# Edits to a nanobody modelled against a deazaflavin-dependent oxidoreductase

The target is a bacterial deazaflavin-dependent oxidoreductase of the nitroreductase family.

Target sequence: MTAKGAKSGEAITTPLVCGREGEDCIVVGSKGGAPTHPTWLGNIKANPEVEVEVPTDGGTEKFKARAHVVDDRAERDRLYAEMTKIWPPFADYQKRTDRLIPVVRLERHQ

Starting nanobody, numbered sequentially rather than by an antibody scheme: QVQLVESGGGLVQAGGSLRLSCAASGFTQSSRYMHWYRQAPGKEREWVAAIRRPNDEQHYADSVKGRFTISRDNAKNTVYLQMNSLKPEDTAVYYCNVVRLLRYFGYPGYWGQGTQVTVSS

Modelled complex:
């Protein structure tokens, strides 16, 4: 994911574990269970228009997306559970911190 | 499609070591998340270790941390689990799992058939 820095305005690329639901990508702000949120979370809140780049079997796919932090707790919990099926360490990350690890939906632009 | 074959299981005394291998075919750049799971008789399958490309970031369940090491060899398309200081509680069928980047939710990924590990006291 490439997003603009909230302070600098410069493009910042962050490699993230991604799940897919429909045409959207799901990411989490786990920072390995650190007590504070990752910097990219503040960046996407300030500038929610991001670019997603993913490796494919034949090369690389890039698309534009709008980032939405998932505010509904039941939906956040459902998505976090699905992400844990992809990357089981996410369950341990949530145990390591008192903060609710945010889930972010990257809605692909048409 | 990805095919996975586990090997290296066997009978070992407590305190011993084994190295499991998961040979893969059909790996692509999107074959990103690699795991070992285990299932003891009468128990649910439990996650043991994970490694992800490209940086080979490694993670372990608390029950095996410090004793098991996950690694991979990109040239051979093989994932390894080095198991040291084995305990009878480690007795299980061990499964390799590979998940693609941007995997749709509800899709199980690719699994091998498993290899039996038995640790005697």
């Amino acid at each position: 994911m490439t997003a603009k820095g909230a302070k600098s305005g410069e493009a910042i690329t962050t490699p993230l574990v991604c799940g897919r639901e429909g045409e959207d990508c799901i990411v989490v702000g786990s920072k390995g269970g650190a007590p504070t949120h990752p910097t990219w979370l503040g960046n996407i809140k300030a500038n929610p228009e991001v670019e997603v780049e993913v490796p494919t079997d034949g090369g690389t796919e890039k698309f534009k997306a709008r980032a939405h932090v998932v505010d509904d707790r039941a939906e956040r919990d459902r998505l976090y559970a699905e992400m844990t099926k992809i990357w089981p360490p996410f369950a341990d990350y949530q145990k390591r911190t008192d903060r609710l690890i945010p889930v972010v939906r990257l809605e692909r632009h048409q | 499609q990805v095919q996975l074959v586990e090997s290296g299981g066997g009978l070992v005394q407590a305190g011993g070591s084994l190295r499991l291998s998961c040979a893969a075919s059909g790996f692509t750049q999107s074959s990103r998340y690699m795991h070992w799971y285990r299932q003891a008789p009468g128990k649910e399958r439990e996650w043991v270790a994970a490694i992800r490309r490209p940086n080979d970031e490694q993670h372990y369940a608390d029950s095996v941390k410090g004793r098991f090491t996950i690694s991979r060899d990109n040239a051979k398309n093989t994932v390894y689990l080095q198991m040291n200081s084995l305990k009878p509680e480690d007795t299980a069928v061990y499964y390799c799992n590979v998940v693609r980047l941007l995997r749709y939710f509800g899709y199980p990924g690719y699994w091998g058939q498993g290899t039996q590990v038995t640790v005697s006291s």

All structures, and all judgements of whether an edit strengthens, weakens or preserves binding, are computed rather than measured.

## CDR2 and CDR3 at the target surface

The predicted change in binding for the first candidate, R52L in CDR2, is a decrease. In the starting design, binder R52 lies against target V17 and W87, whereas the leucine variant cannot be placed reliably on the target. Leucine is chemically suited to these nonpolar neighbours, so it may lack the reach or shape of arginine's long stem. The starting design remains the incumbent, the best design so far and the basis for the next candidate.

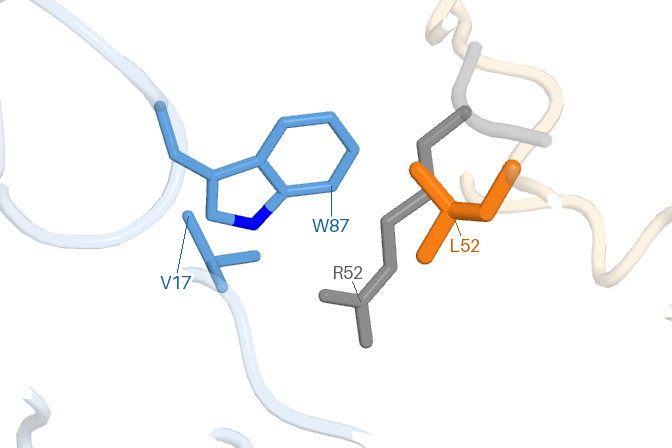
R52L beside target V17 and W87, with the old side chain in gray, the new one in orange and target residues in blue. The close-ups each come from a single predicted structure, whose polar contacts are dashed; the description keeps to bonds found in a majority of the models.

Predicted affinity goes up for the candidate combining R32N in CDR1 with V99I, F105S and P108N in CDR3. Binder N32 hydrogen-bonds to the backbone of target P55, which arginine only grazed, and the larger I99 settles against target I86. Binder position 108 makes no lasting contact in either form.

F105S gives up a broad, partly hydrophobic contact that includes target I26, L79, M83 and I86, along with a backbone bond to R20, and the serine rests on target G22 instead. Binder T28 and S30 release target D57, while binder L101 gains a backbone bond to it and R52 gains a bond to the backbone of target P15. This suggests a shifted binding arrangement, for which no single edit can be credited. All four are carried forward.

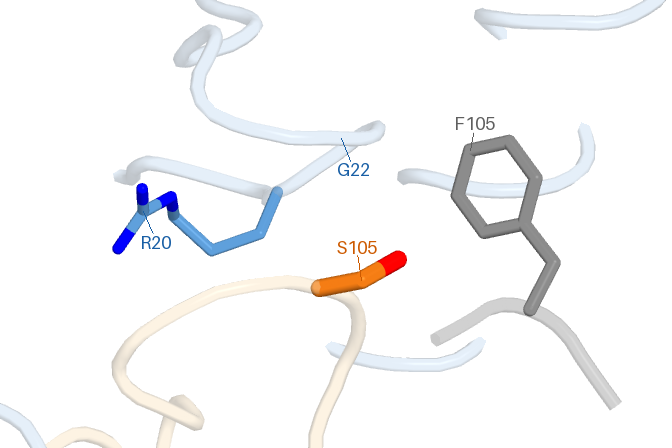
F105S near target R20 and G22, with the old binder laid onto the new pose.

The binder with R52I and R103Y is predicted to underperform the incumbent by a wide margin. In the incumbent, binder R52 bonds to target P15 and covers V17 and W87, while binder R103 uses its backbone to bond to target R20 and D57 and also lies against E61. The candidate has no dependable pose. A short, branched residue at 52 and the loss of a positive charge near acidic target residues are both plausible costs, and neither edit is kept.

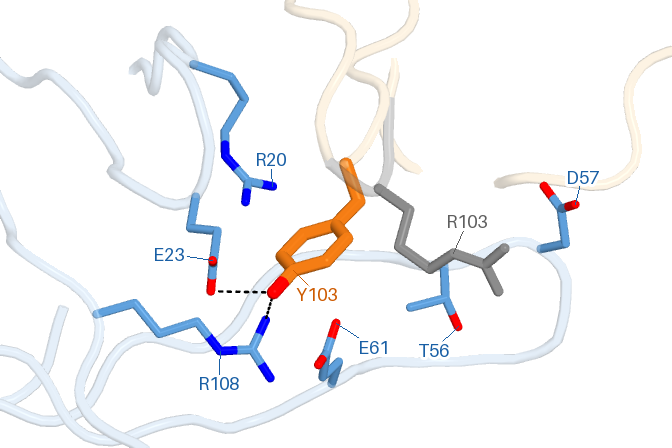
R103Y among target R20, E23, T56, D57, E61 and R108.

Introduced into the incumbent, the CDR2 edit Q58T tightens modelled binding. Neither glutamine nor threonine stays in contact with the target, so the contacts do not explain the gain. T58 is carried forward.

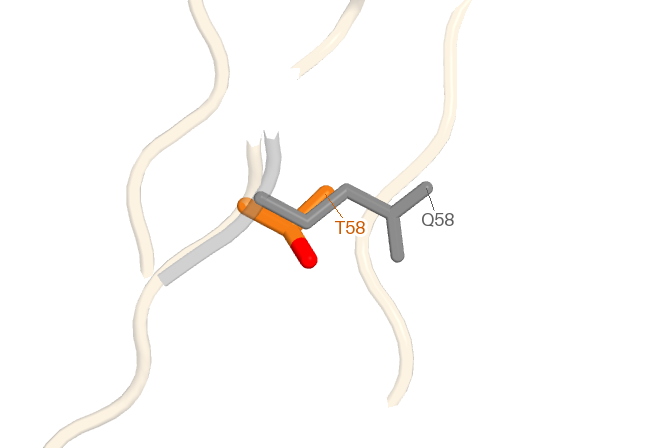
Q58T, with no target residue close enough to be drawn.

## CDR3 along target R20, and the patch around target W87

In predicted binding, L102A with Y107K is a large step backward. Binder L102 lies against target D57 and bonds through its backbone to R20, but alanine only brushes R20. Binder Y107 covers target I86, and lysine loses that contact. The bonds from binder N32 to target P55 and from L101 to target D57 also disappear, suggesting that one or both bulky side chains help to seat CDR3. The incumbent is unchanged.

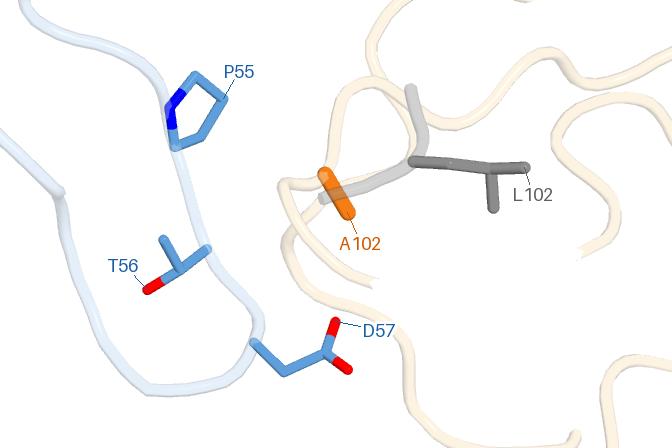
L102A beside target P55, T56 and D57.

For A50G, L101S, S105G and G106H together, the computed change in binding is a large decrease. In CDR2, removing the methyl group of A50 leaves little contact with target W87. In CDR3, S101 keeps neither leucine's packing against target C18 and R20 nor its backbone bond to D57. Binder G105 loses serine's bonds to target G22, and H106 loses glycine's backbone bond to target R20. Every edited site gives up contact, so the loss cannot be assigned to one, and the set is dropped.

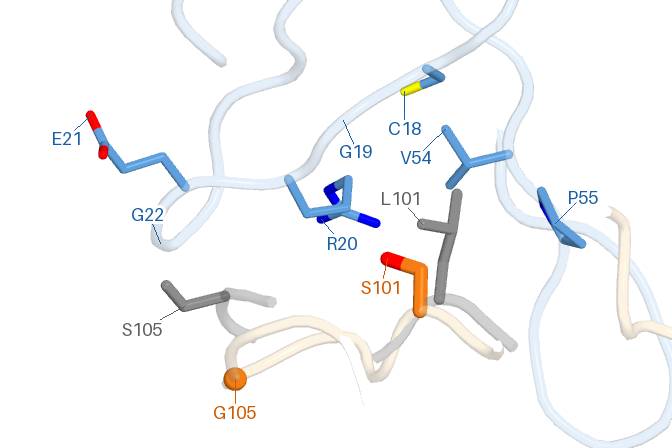
L101S and S105G with target C18 through G22, V54 and P55.

Predicted affinity falls sharply for the candidate carrying H35V, R52N, L102I and Y104F. In the incumbent, H35 in CDR1 bonds to the backbone of target I86 and touches W87 and P88, while binder R52 spans target P15 to V17 and W87. Binder L102 meets target R20 and D57, and Y104 rests on target E23. Although the CDR3 edits are chemically conservative, the combination yields no reliable model of the complex, leaving the cause unresolved. None is retained.

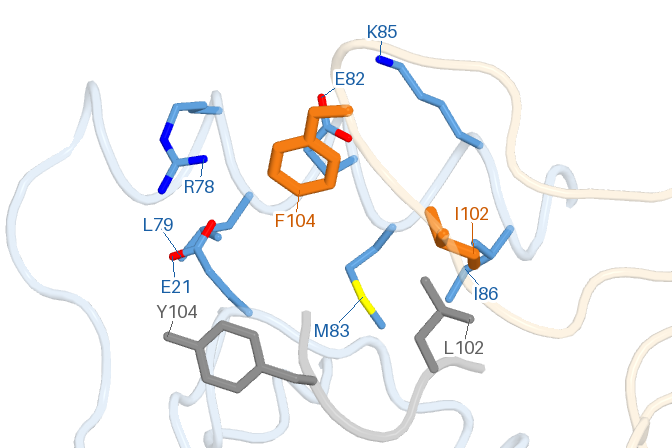
Y104F and L102I, with the variant laid onto the earlier design's pose and target E21, R78, L79, E82, M83, K85 and I86 drawn.

The binder with A50I, R52K, Y104H and S105A is expected to bind less well than the incumbent. Binder I50 reaches target P89 as well as W87. K52 keeps target V17 and W87 but loses L16 and the bond to P15, so positive charge alone does not reproduce arginine's contacts. In CDR3, H104 hardly reaches target E23, and A105, which has no hydroxyl, loses both the side-chain and backbone bonds to target G22. The hydrogen bond from binder H59 to target Y93 and the salt bridge from binder D62 to target R96 also go. These losses appear to outweigh the added packing, and the incumbent stands.

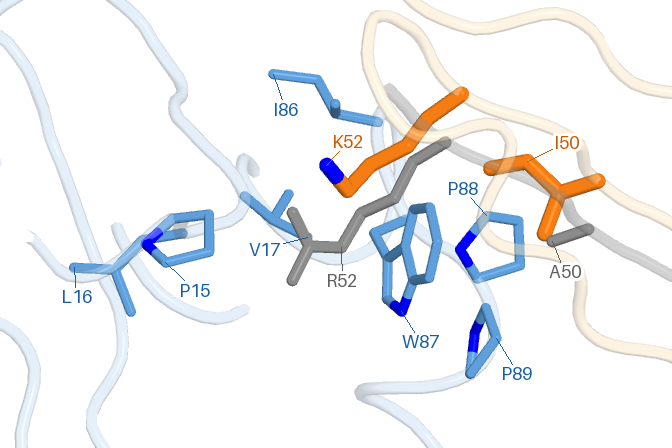
R52K and A50I with target P15 through V17 and I86 through P89.

Built into the incumbent, N32F, L101W, L102R and Y104H greatly loosen predicted binding. Binder F32 touches target P55 but has no side-chain donor to bond to it. W101 keeps target R20 while losing C18 and the backbone bond to D57, and H104 leaves target E23. Binder R102 and R100 both form salt bridges with target D57, yet the backbone bonds made by binder positions 102 and 103 are lost. New charge pairs seem unable to make up for a poorly seated loop, and the edits are discarded.

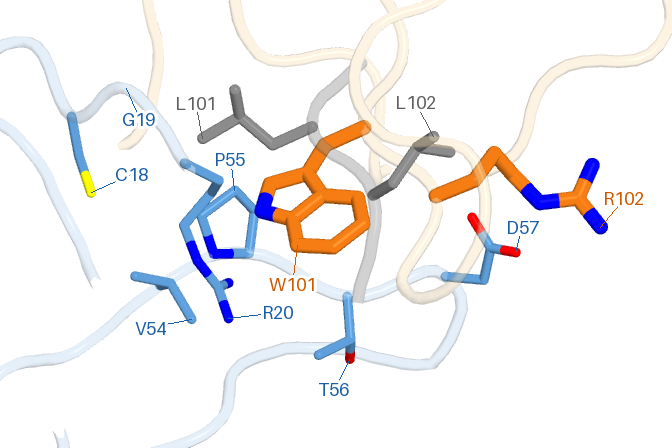
L101W and L102R with target C18 through R20 and V54 through D57.

In modelled binding, the CDR3 pair L101V and G106R is a major setback. Binder V101 contacts target G19, R20 and I86, but lacks leucine's contact with C18 and backbone bond to D57. R106 loses glycine's backbone bond to target R20 and finds no stable partner. Binder L102 also disengages, and R103 now sits near the like charge of target R108. The loop appears displaced, possibly because position 106 needs the small size or backbone freedom of glycine. Neither edit is adopted.

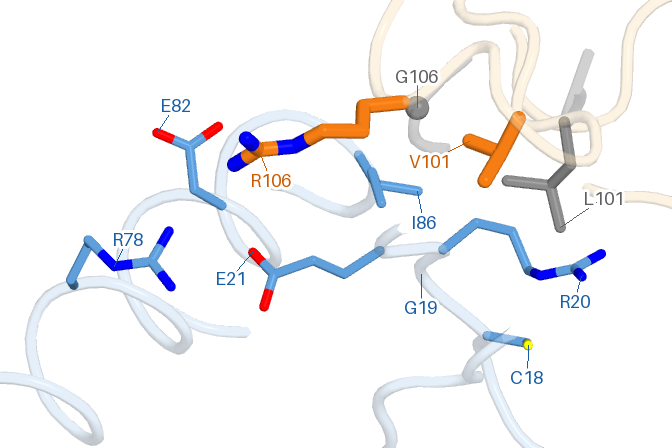
L101V and G106R with target C18 through E21, R78, E82 and I86.

## Contacts around target V17, P88 and E23

The predicted effect of H35I with R52M is an increase in binding. Binder I35 keeps contact with target P88, giving up histidine's contact with W87 and its bond to the I86 backbone. M52 loses the bond to target P15 but preserves the packing against L16, V17 and W87. Framework residue W47 gains a contact and a hydrogen bond with target D92.

Nonpolar side chains plausibly suit this hydrophobic patch, and unbranched methionine may follow arginine's path more readily than leucine does, without burying a charge. The two contributions are not separated, and both edits enter the incumbent.

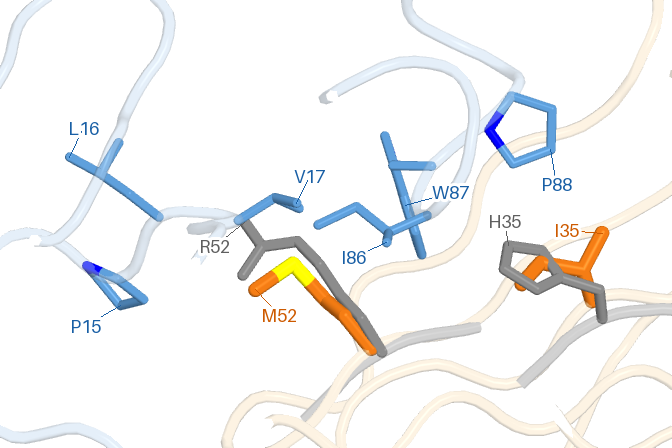
R52M and H35I with target P15 through V17 and I86 through P88.

Computed affinity drops steeply for the candidate with Q29K, A50I, N55I and G106Q. In the incumbent, Q29 in CDR1 touches target D57, while in CDR2, A50 fits against target W87 and P89 and N55 meets target P15. Binder G106 supplies its backbone bond to target R20. No trustworthy pose emerges to show what replaces these contacts. The result is consistent with a need for glycine at 106, although it does not isolate that edit, and the candidate is set aside.

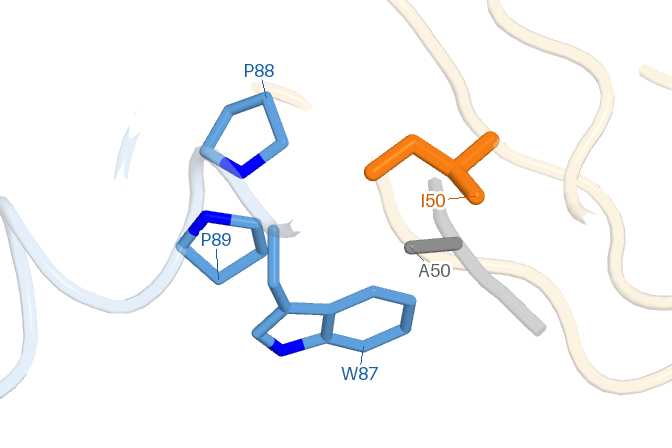
A50I beside target W87, P88 and P89.

The binder with the CDR3 edits I99L and Y104R is predicted to fall far short of the incumbent. L99 still lies against target I86. R104 turns tyrosine's contact with target E23 into a salt bridge, but also approaches the positive charge of target R108. Next to it, the backbone bonds from binder S105 to target G22 and from G106 to target R20 are lost. Repulsion and weaker backbone pairing may outweigh the salt bridge, though the altered shape at 99 could also matter. Both edits are dropped.

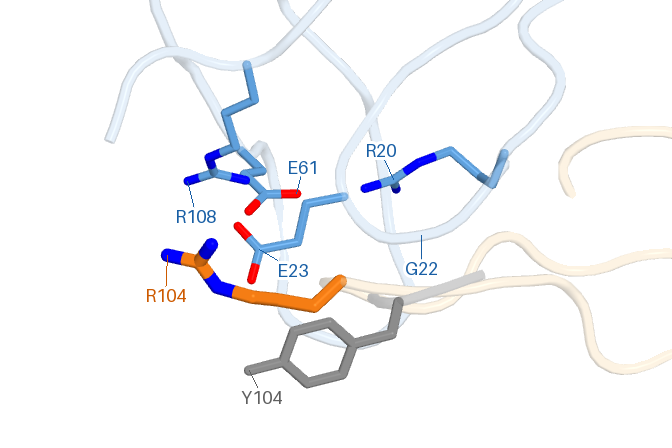
Y104R among target R20, G22, E23, E61 and R108.

Added to the incumbent, Y33R, E57S, S105G and G106P severely weaken modelled binding. The incumbent's Y33, in CDR1, links two stretches of the target by contacting V17, I86 and W87 and bonding to the C18 backbone. Binder E57 only skims target W87, while S105 and G106 bond to target G22 and R20, respectively. The candidate cannot be positioned with confidence, so any explanation rests on chemistry. Arginine brings charge to a nonpolar patch, glycine removes serine's hydroxyl, and proline restricts the backbone and has no amide hydrogen to donate. The incumbent is retained.

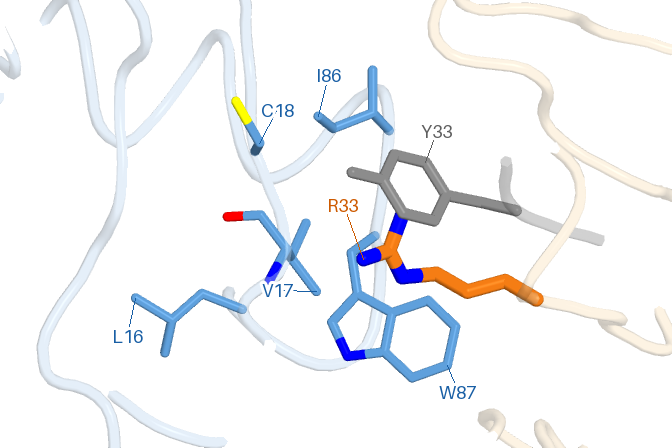
Y33R with target L16, V17, C18, I86 and W87.

## The target D57 loop and the W87 patch

For predicted binding, the combination of Q29S, I35H, M52E and L102K is a large step down. Binder S29 loses target D57, and K102 keeps only glancing contact with target R20, T56 and D57. H35 recovers its bond to target I86, but binder W47 lets go of target D92. E52 retains target W87 and loses L16 and V17, as might be expected of a carboxylate facing hydrocarbon side chains. The set is not carried forward.

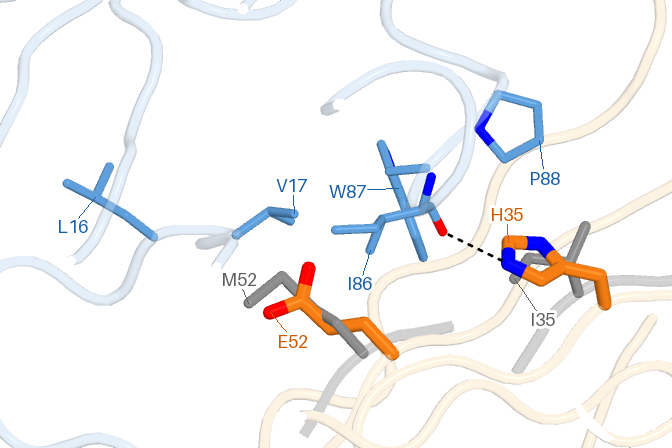
M52E and I35H with target L16, V17, I86, W87 and P88.

For Q29S alone, the computed change in binding is essentially none. The shorter serine gives up glutamine's contact with target D57 and only grazes T56, suggesting that this CDR1 contact contributes little. The incumbent keeps Q29.

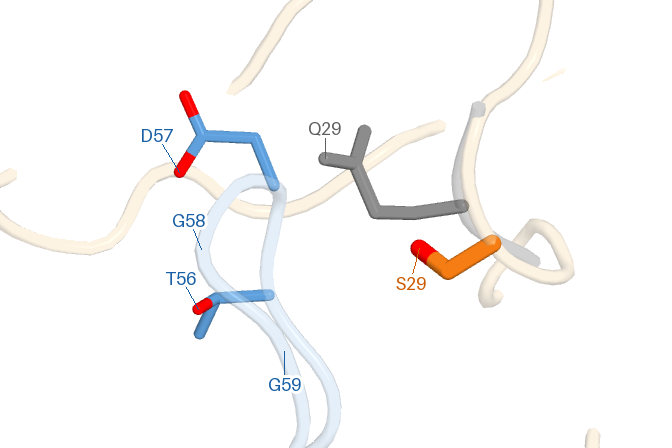
Q29S beside target T56, D57, G58 and G59.

Predicted affinity for L102K alone stays about the same. Lysine loses leucine's packing against target D57 but preserves the backbone bond to R20, and binder R103 gains a bond to the backbone of target G58. The backbone bond may therefore matter more than leucine itself, although the incumbent keeps L102. Since Q29S and L102K are each tolerated, their earlier combination with I35H and M52E probably suffers from those other edits or from an interaction among the four. M52E is the stronger suspect, because H35 is present in earlier incumbents.

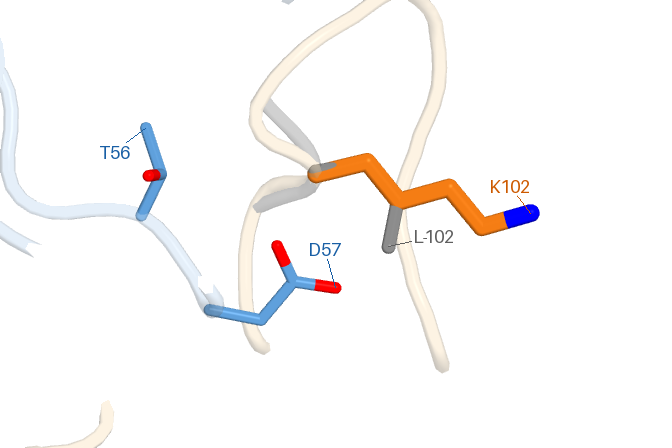
L102K beside target T56 and D57.

## The interface as a whole

The best design carries R32N, H35I, R52M, Q58T, V99I, F105S and P108N. It is predicted to bind far better than the starting nanobody, and its interface is modelled with moderate confidence.

Final sequence: QVQLVESGGGLVQAGGSLRLSCAASGFTQSSNYMIWYRQAPGKEREWVAAIMRPNDETHYADSVKGRFTISRDNAKNTVYLQMNSLKPEDTAVYYCNVIRLLRYSGYNGYWGQGTQVTVSS

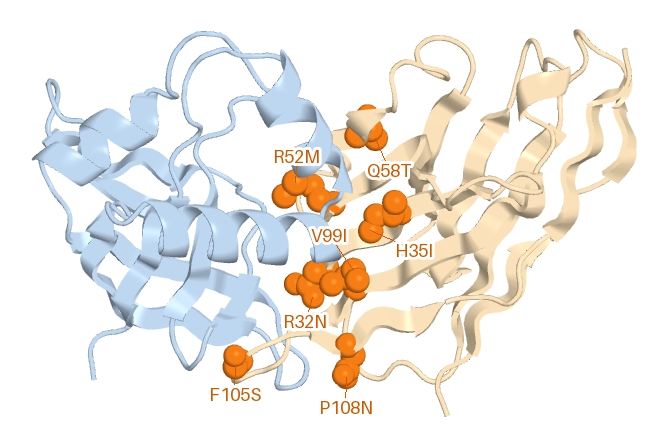
The final complex, with the target in pale blue, the binder in pale orange and side chains that differ from the start as orange spheres.

The predictions favor a largely nonpolar binder surface over target L16, V17 and I86 through P89. This consists of tyrosine at 33, isoleucine at 35 and 99, a small alanine at 50 and a long, flexible methionine at 52, supported by Y37, W47 and Y107. Polar contacts surround it, with binder N32, W47, H59 and D62 pairing with target P55, D92, Y93 and R96, respectively. Threonine is favored at binder position 58 for reasons the contacts do not reveal.

They also favor a CDR3 whose backbone can hydrogen-bond to target R20, G22 and D57. In the best design this comes with leucine at 101, arginine at 103, tyrosine at 104, serine at 105 and glycine at 106, while position 102 accepts leucine or lysine.

The predictions argue against leucine at binder position 52. Less directly, because the evidence comes from combined edits, they disfavor short or acidic residues there, arginine at 33, replacement of G106, and new salt bridges that come at the expense of CDR3's backbone hydrogen bonds.